Scientist: The target is a DUF3368 domain-containing protein from an unclassified Synechococcus: MPVMIDYDKLHGKLSMSKLLSIEPAPLRKLLKAGLRRGASPQELNVVIVDQFKWSPDSEEARRLLGHLKDIGWLVFEQERWKTHF

The starting antibody Fv, numbered sequentially along each chain, is: VH: EVQLQESGPSLVKPSQTLSLTCSVTGDSVERRGWSWIRKFPGNKLEYMGYILGYGSSYYHPSLKSRISITRDTSKNQYYLQLNSVTTEDTATYYCARYGLQYWGQGTSVTVSS VL: DIVLTQSPATLSVTPGDSVSLSCRASQSVGTSLHWYQQKSHESPRLLIKYANELMSGIPSRFSGSGSGTDFTLSINSVETEDFGMYFCQQSLIRLSTFGGGTKLEIK

This is the structural model for those sequences.
Amino acid sequence: MPVMIDYDKLHGKLSMSKLLSIEPAPLRKLLKAGLRRGASPQELNVVIVDQFKWSPDSEEARRLLGHLKDIGWLVFEQERWKTHF
Amino acid sequence: EVQLQESGPSLVKPSQTLSLTCSVTGDSVERRGWSWIRKFPGNKLEYMGYILGYGSSYYHPSLKSRISITRDTSKNQYYLQLNSVTTEDTATYYCARYGLQYWGQGTSVTVSS
Amino acid sequence: DIVLTQSPATLSVTPGDSVSLSCRASQSVGTSLHWYQQKSHESPRLLIKYANELMSGIPSRFSGSGSGTDFTLSINSVETEDFGMYFCQQSLIRLSTFGGGTKLEIK
């Protein structure tokens, strides 16, 4: 049941084909939620709770979102989280 | 383990271009985002902008017309270029990894005739 | 832009005093608010990330609290090595901003 993230595999330029093959499945769902118009903070928090079983304020959630921002895959703009290629 | 080191001139004349280099060891420039920050006399910090390892750059709006941040992944370096400097650009310049946990030592730049 | 307002600008204390430093954001940053210490001639040092996560190697007398727009850095029993500048920084939106800083100085 615990979601495990292999952070060493999370790097480089994101593409749709890379996104669709990313492990684990909860991470794919998170990144998909940021496509198109993106996800509000509430929408992203729902994904974190439902798919990862983490509190949005957990160290696990902060680490993941921090890493995704550091590598440029996720950005907060216009009040929404957006997945960037 | 991650270390950053700024290098470049300590004195630049007004209207010239300030060019700084950040050399990175212990991490790969292409795998992360990288920032330039400066501290003015009076202890005010300004986030100037950042570059993603694959080349996209983002700049503070007040600097957008005269700033450029670039990188060279083969040298594991990234760069700041600030055009048309004035005495108001006198500051200590820092490079830092995007999450701002790892900073260089800083390099003092004076813009003066 | 998200403006961070730190207060007070200067805080004069005697070693052993306990203090609180304030950072207020012009709009919500959730918990994406971080605290730095900068001593003379040094680079900023990250003390606390995400409002309340103490960084490894930082003394336990430092703590952080808050979310949204109102944040506090607390130092329980200030030591002589704690004097210097303290900055808050938001990382929610693409271009970070810093607060104006609080100078912690010996009385």

Colleague: All the structures and binding effects we discuss are computed predictions, not measurements.

Scientist: What is your verdict on light S32->D: a help, a hindrance, or neither?

Colleague: A predicted help. The serine has no steady contact with the target, whereas the aspartate forms a salt bridge with target K69, and that pairing of opposite charges probably explains the gain. Light Y50 also picks up a hydrogen bond to the backbone of target R62. This variant becomes the running best.

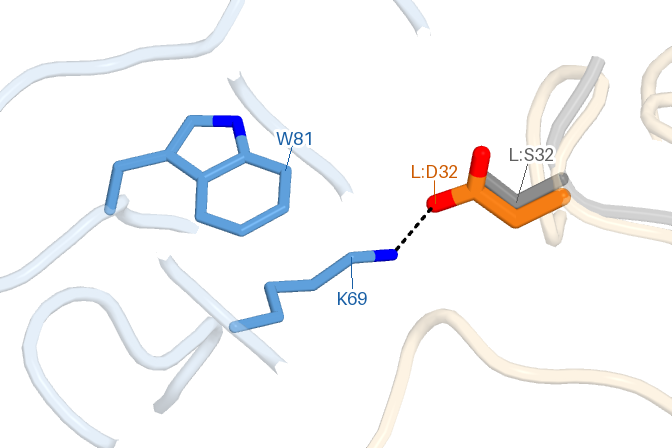
Light S32->D beside target K69 and W81, with the old side chain gray, the new one orange and target residues blue. Dashes in these pictures mark polar contacts in a single prediction; only those that persist from model to model count as bonds in the text.

Scientist: Does light G30->F hurt or help binding?

Colleague: It is predicted to help. Glycine has no side chain to offer, while phenylalanine at this CDR-L1 position rests against target P41 and F76. Covering those nonpolar residues seems to outweigh light I93 losing its packing on target F76. Light E53 also gains contact with target E59. The change is carried forward.

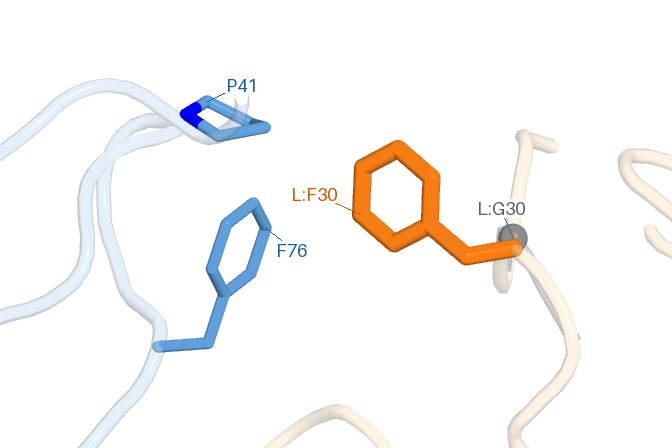
Light G30->F with target P41 and F76.

Scientist: After light Y50->W, does the binder attach better?

Colleague: No, it is expected to attach about as before. Tryptophan in this CDR-L2 position still lies against target R62 and adds contact with target G66, but loses the hydrogen bond to the R62 backbone. Another aromatic ring appears to be a fair trade. The running best keeps tyrosine.

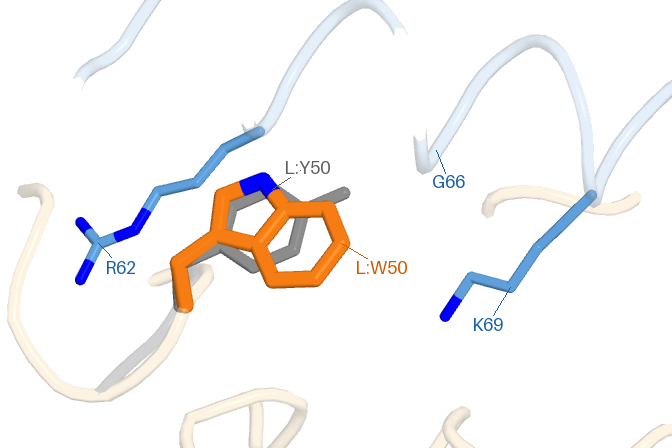
Light Y50->W with target R62, G66 and K69.

Scientist: What is the net effect of light Y50->D?

Colleague: A large net loss in predicted binding. Aspartate touches target R62 without the backbone hydrogen bond, and light E53 stops packing against target E59 and R62. An acid near arginine might look attractive, but the broad face of a ring probably matters more here.

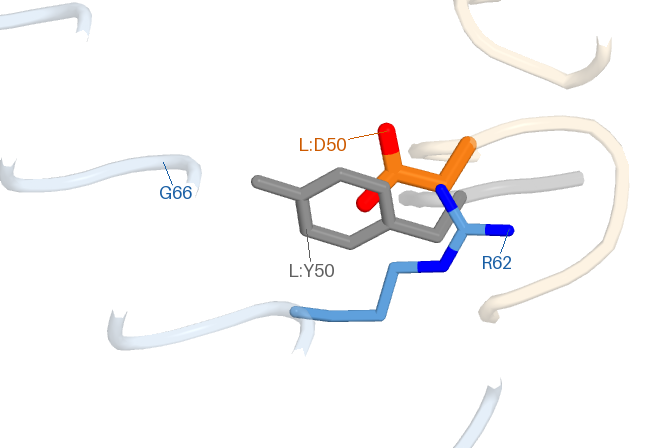
Light Y50->D with target R62 and G66.

Scientist: Is the light R94->F variant worth pursuing?

Colleague: No, it is predicted to bind far worse. This CDR-L3 arginine lies against target V75 and hydrogen bonds to target H84, while phenylalanine finds no lasting contact. Light I93 regains target F76, but light Y50 loses its hydrogen bond and light E53 its packing on target E59. Arginine's reach and polar tip seem hard to replace with a rigid ring.

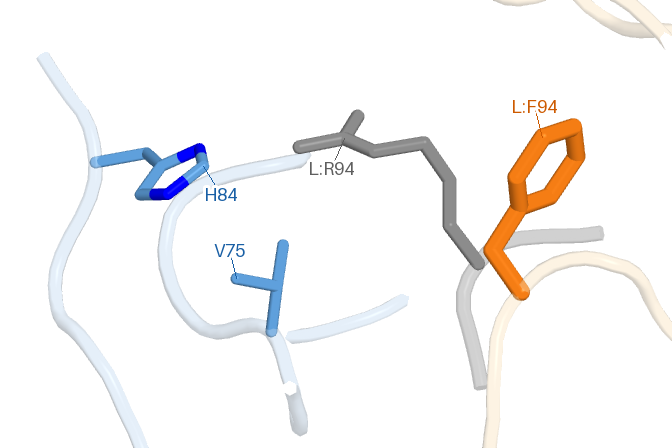
Light R94->F with target V75 and H84.

Scientist: With light L92->Y, does the binder hold on more firmly?

Colleague: No, far less firmly in the prediction. Leucine, also in CDR-L3, nestles against target F76 and W81. The tyrosine variant cannot be placed reliably on the target, so there are no new contacts to interpret. A larger ring may simply not fit.

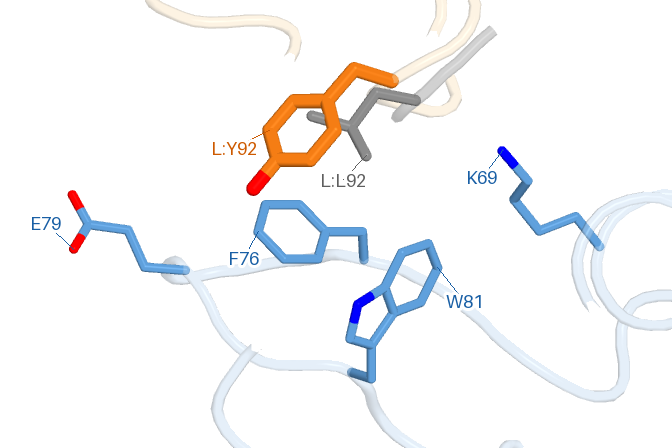
Light L92->Y laid onto the earlier design's pose, with target K69, F76, E79 and W81.

Scientist: Is heavy Y98->R a help, a hindrance, or neither?

Colleague: A large help to predicted binding. The CDR-H3 tyrosine rests against target K69 and D70. Arginine keeps the D70 contact and hydrogen bonds to the K69 backbone, although light E53 loses its packing on target R62. The new bond and a positive charge near the acidic D70 plausibly account for the gain, even with no salt bridge modelled. This change joins the running best.

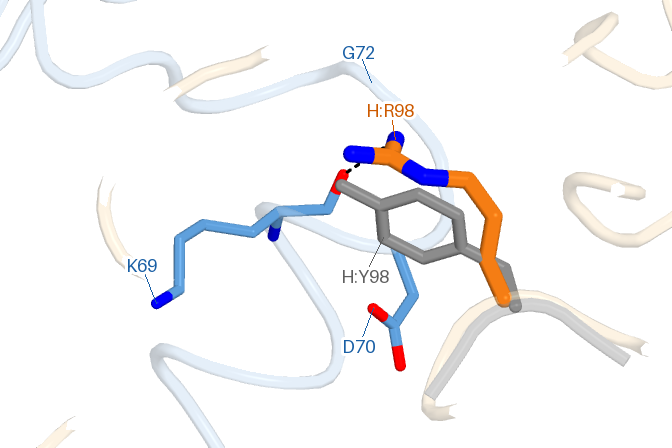
Heavy Y98->R with target K69, D70 and G72.

Scientist: Say whether light L92->G hurts or helps.

Colleague: It hurts predicted binding badly. Glycine removes the side chain that meets target F76 and W81, and no dependable bound arrangement emerges. Lost hydrophobic packing is the likely cause, though that remains an inference.

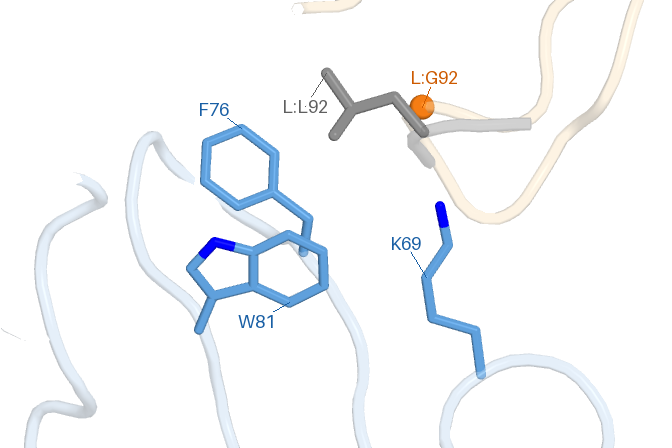
Light L92->G with target K69, F76 and W81.

Scientist: Does the binder attach better after heavy R98->E?

Colleague: No, it is expected to attach less well. Glutamate still touches target D70, but puts two negative charges close together and loses the hydrogen bond to the target K69 backbone. Both probably cost something, and renewed packing of light I93 on target F76 does not make up for it. Arginine stays.

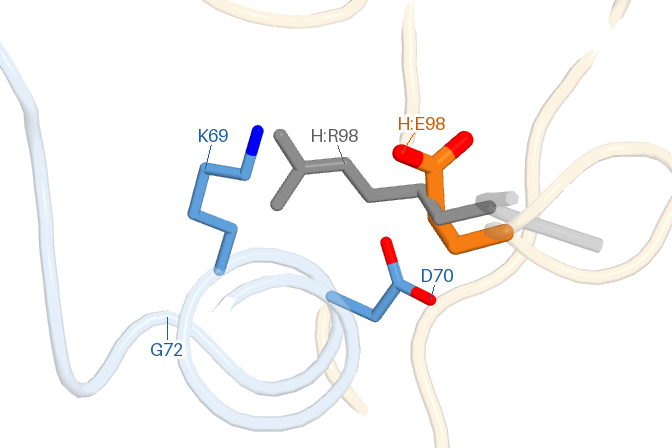
Heavy R98->E with target K69, D70 and G72.

Scientist: What is the net effect when the running best takes light I93->V?

Colleague: No net effect is predicted. Isoleucine only grazes target F76 in the running best, and valine does the same, so trimming one carbon presumably removes little from the interface. Isoleucine is retained.

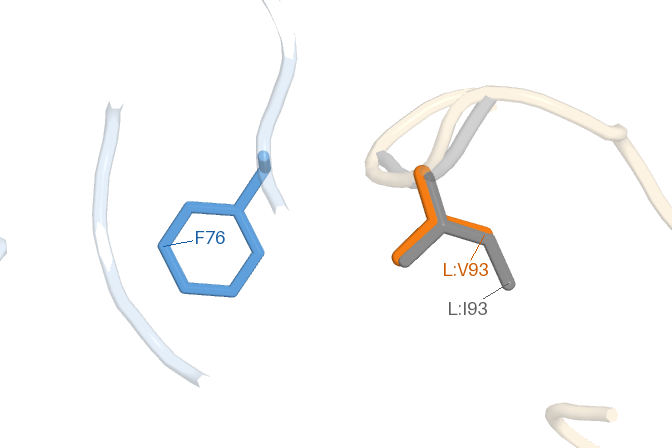
Light I93->V with target F76.

Scientist: Is light F30->L worth pursuing?

Colleague: Not for binding, which is computed to be about the same. Leucine covers target P41 and F76 as phenylalanine does, though light T31 loses a hydrogen bond to target R62. This patch seems to need nonpolar bulk without requiring a ring. Phenylalanine remains in place.

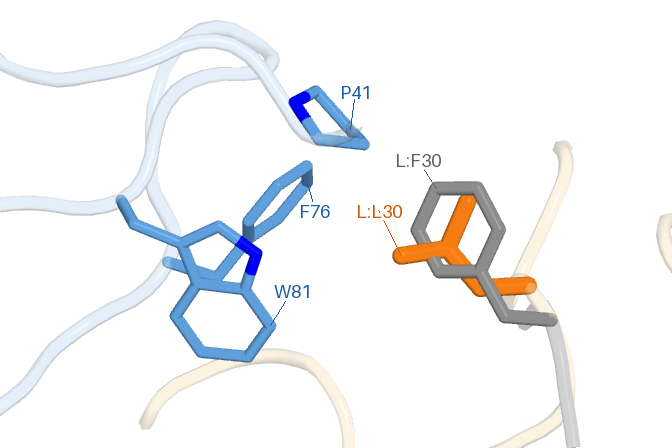
Light F30->L with target P41, F76 and W81.

Scientist: Does light Y50->K give a firmer hold on the target?

Colleague: No, the modelled hold is weaker. Lysine touches target R62 but loses the bond to its backbone. Light T31 also loses its bond to R62, and light E53 its packing on target E59, while light S91 gains a hydrogen bond to target K69. Since either charge does worse at light 50 and tryptophan is tolerated, the missing ring is the likeliest common cause.

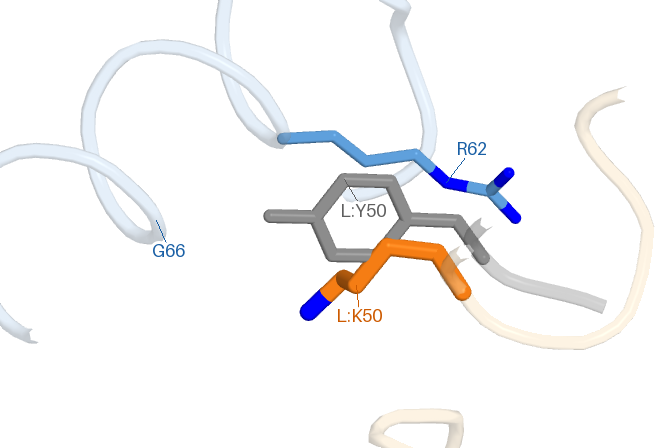
Light Y50->K with target R62 and G66.

Scientist: What is your verdict on light L92->W?

Colleague: A major hindrance to predicted binding. Tryptophan still meets target F76 and W81, but light F30 loses contact with F76 and light T31 loses its bond to target R62. The bulky ring may crowd its neighbours. Together with tyrosine and glycine, this suggests a site sized for leucine.

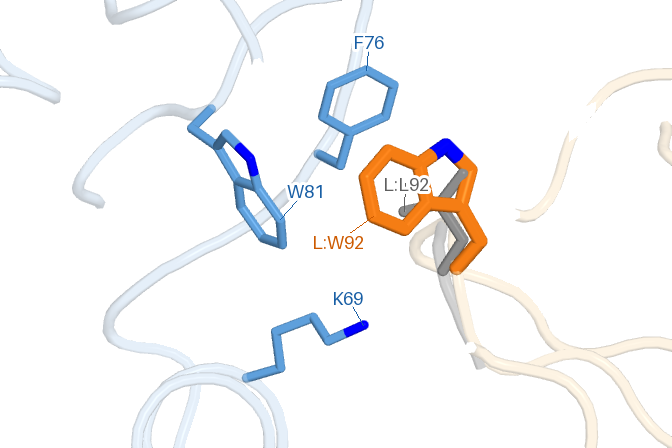
Light L92->W with target K69, F76 and W81.

Scientist: Does light N52->R hurt or help?

Colleague: Neither, by the prediction. The CDR-L2 asparagine hydrogen bonds to target R62, and arginine replaces that bond with a close approach of two positive charges. The contacts do not explain why this goes unpenalized. The change is not kept.

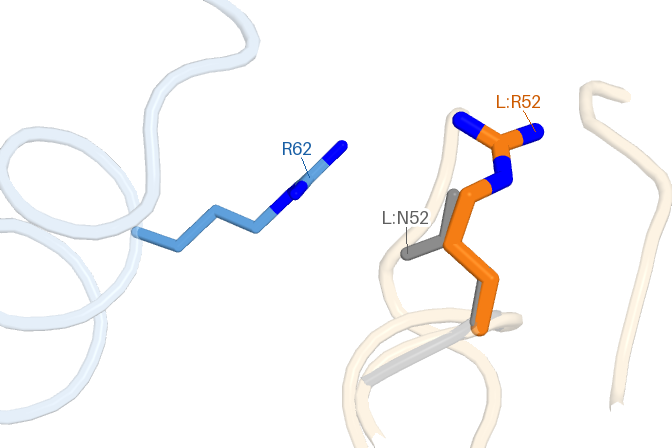
Light N52->R with target R62.

Scientist: After light N52->D, does the binder attach better than before?

Colleague: No, its computed binding is about as before. The hydrogen bond to target R62 becomes a salt bridge, with no clear benefit. As both charges are tolerated, this position probably contributes little. Asparagine stays.

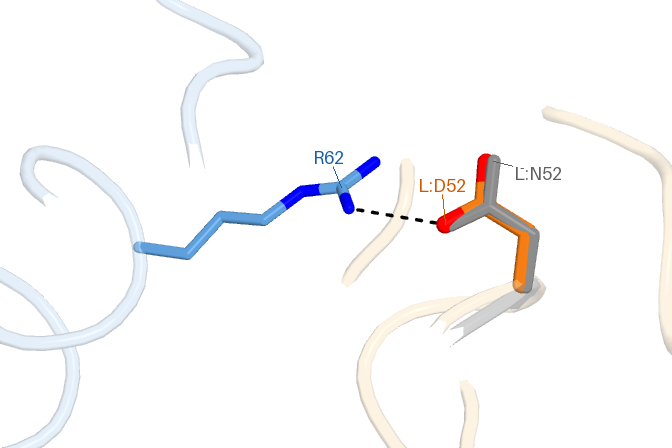
Light N52->D with target R62.

Scientist: Which design is best overall?

Colleague: The one combining light S32->D, light G30->F and heavy Y98->R. It is predicted to bind far better than the start, with a confidently modelled interface. Its sequence is: VH: EVQLQESGPSLVKPSQTLSLTCSVTGDSVERRGWSWIRKFPGNKLEYMGYILGYGSSYYHPSLKSRISITRDTSKNQYYLQLNSVTTEDTATYYCARRGLQYWGQGTSVTVSS VL: DIVLTQSPATLSVTPGDSVSLSCRASQSVFTDLHWYQQKSHESPRLLIKYANELMSGIPSRFSGSGSGTDFTLSINSVETEDFGMYFCQQSLIRLSTFGGGTKLEIK

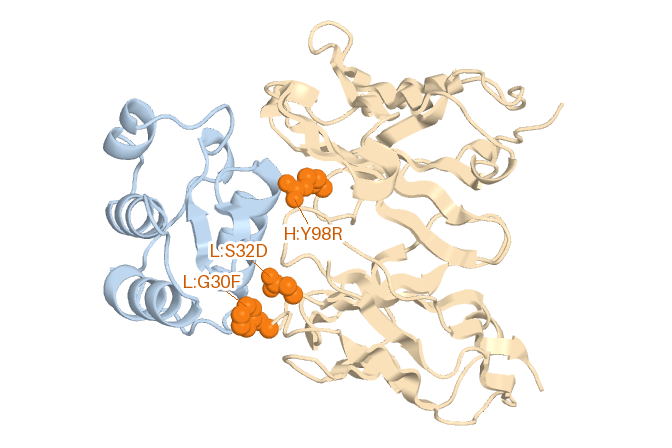
The whole final complex, with the target pale blue, the binder pale orange and side chains that differ from the start as orange spheres.

Scientist: What does this target want from a binder?

Colleague: The predictions favor complementary charges around target K69 and D70: aspartate at light 32 for the lysine, and arginine at heavy 98 to sit against D70 and bond to the K69 backbone. On the nonpolar patch of target P41, F76 and W81, they favor phenylalanine or leucine at light 30 and leucine at light 92. They also prefer an aromatic ring at light 50 against target R62, and arginine at light 94 beside target V75.

The changes they disfavor are glycine or a large aromatic at light 92, aspartate or lysine at light 50, phenylalanine at light 94, and glutamate at heavy 98. Light 52 and 93 tolerate the substitutions tried. Heavy R31, L52 and Y54 also touch the target in the model, but no variant tests what they need.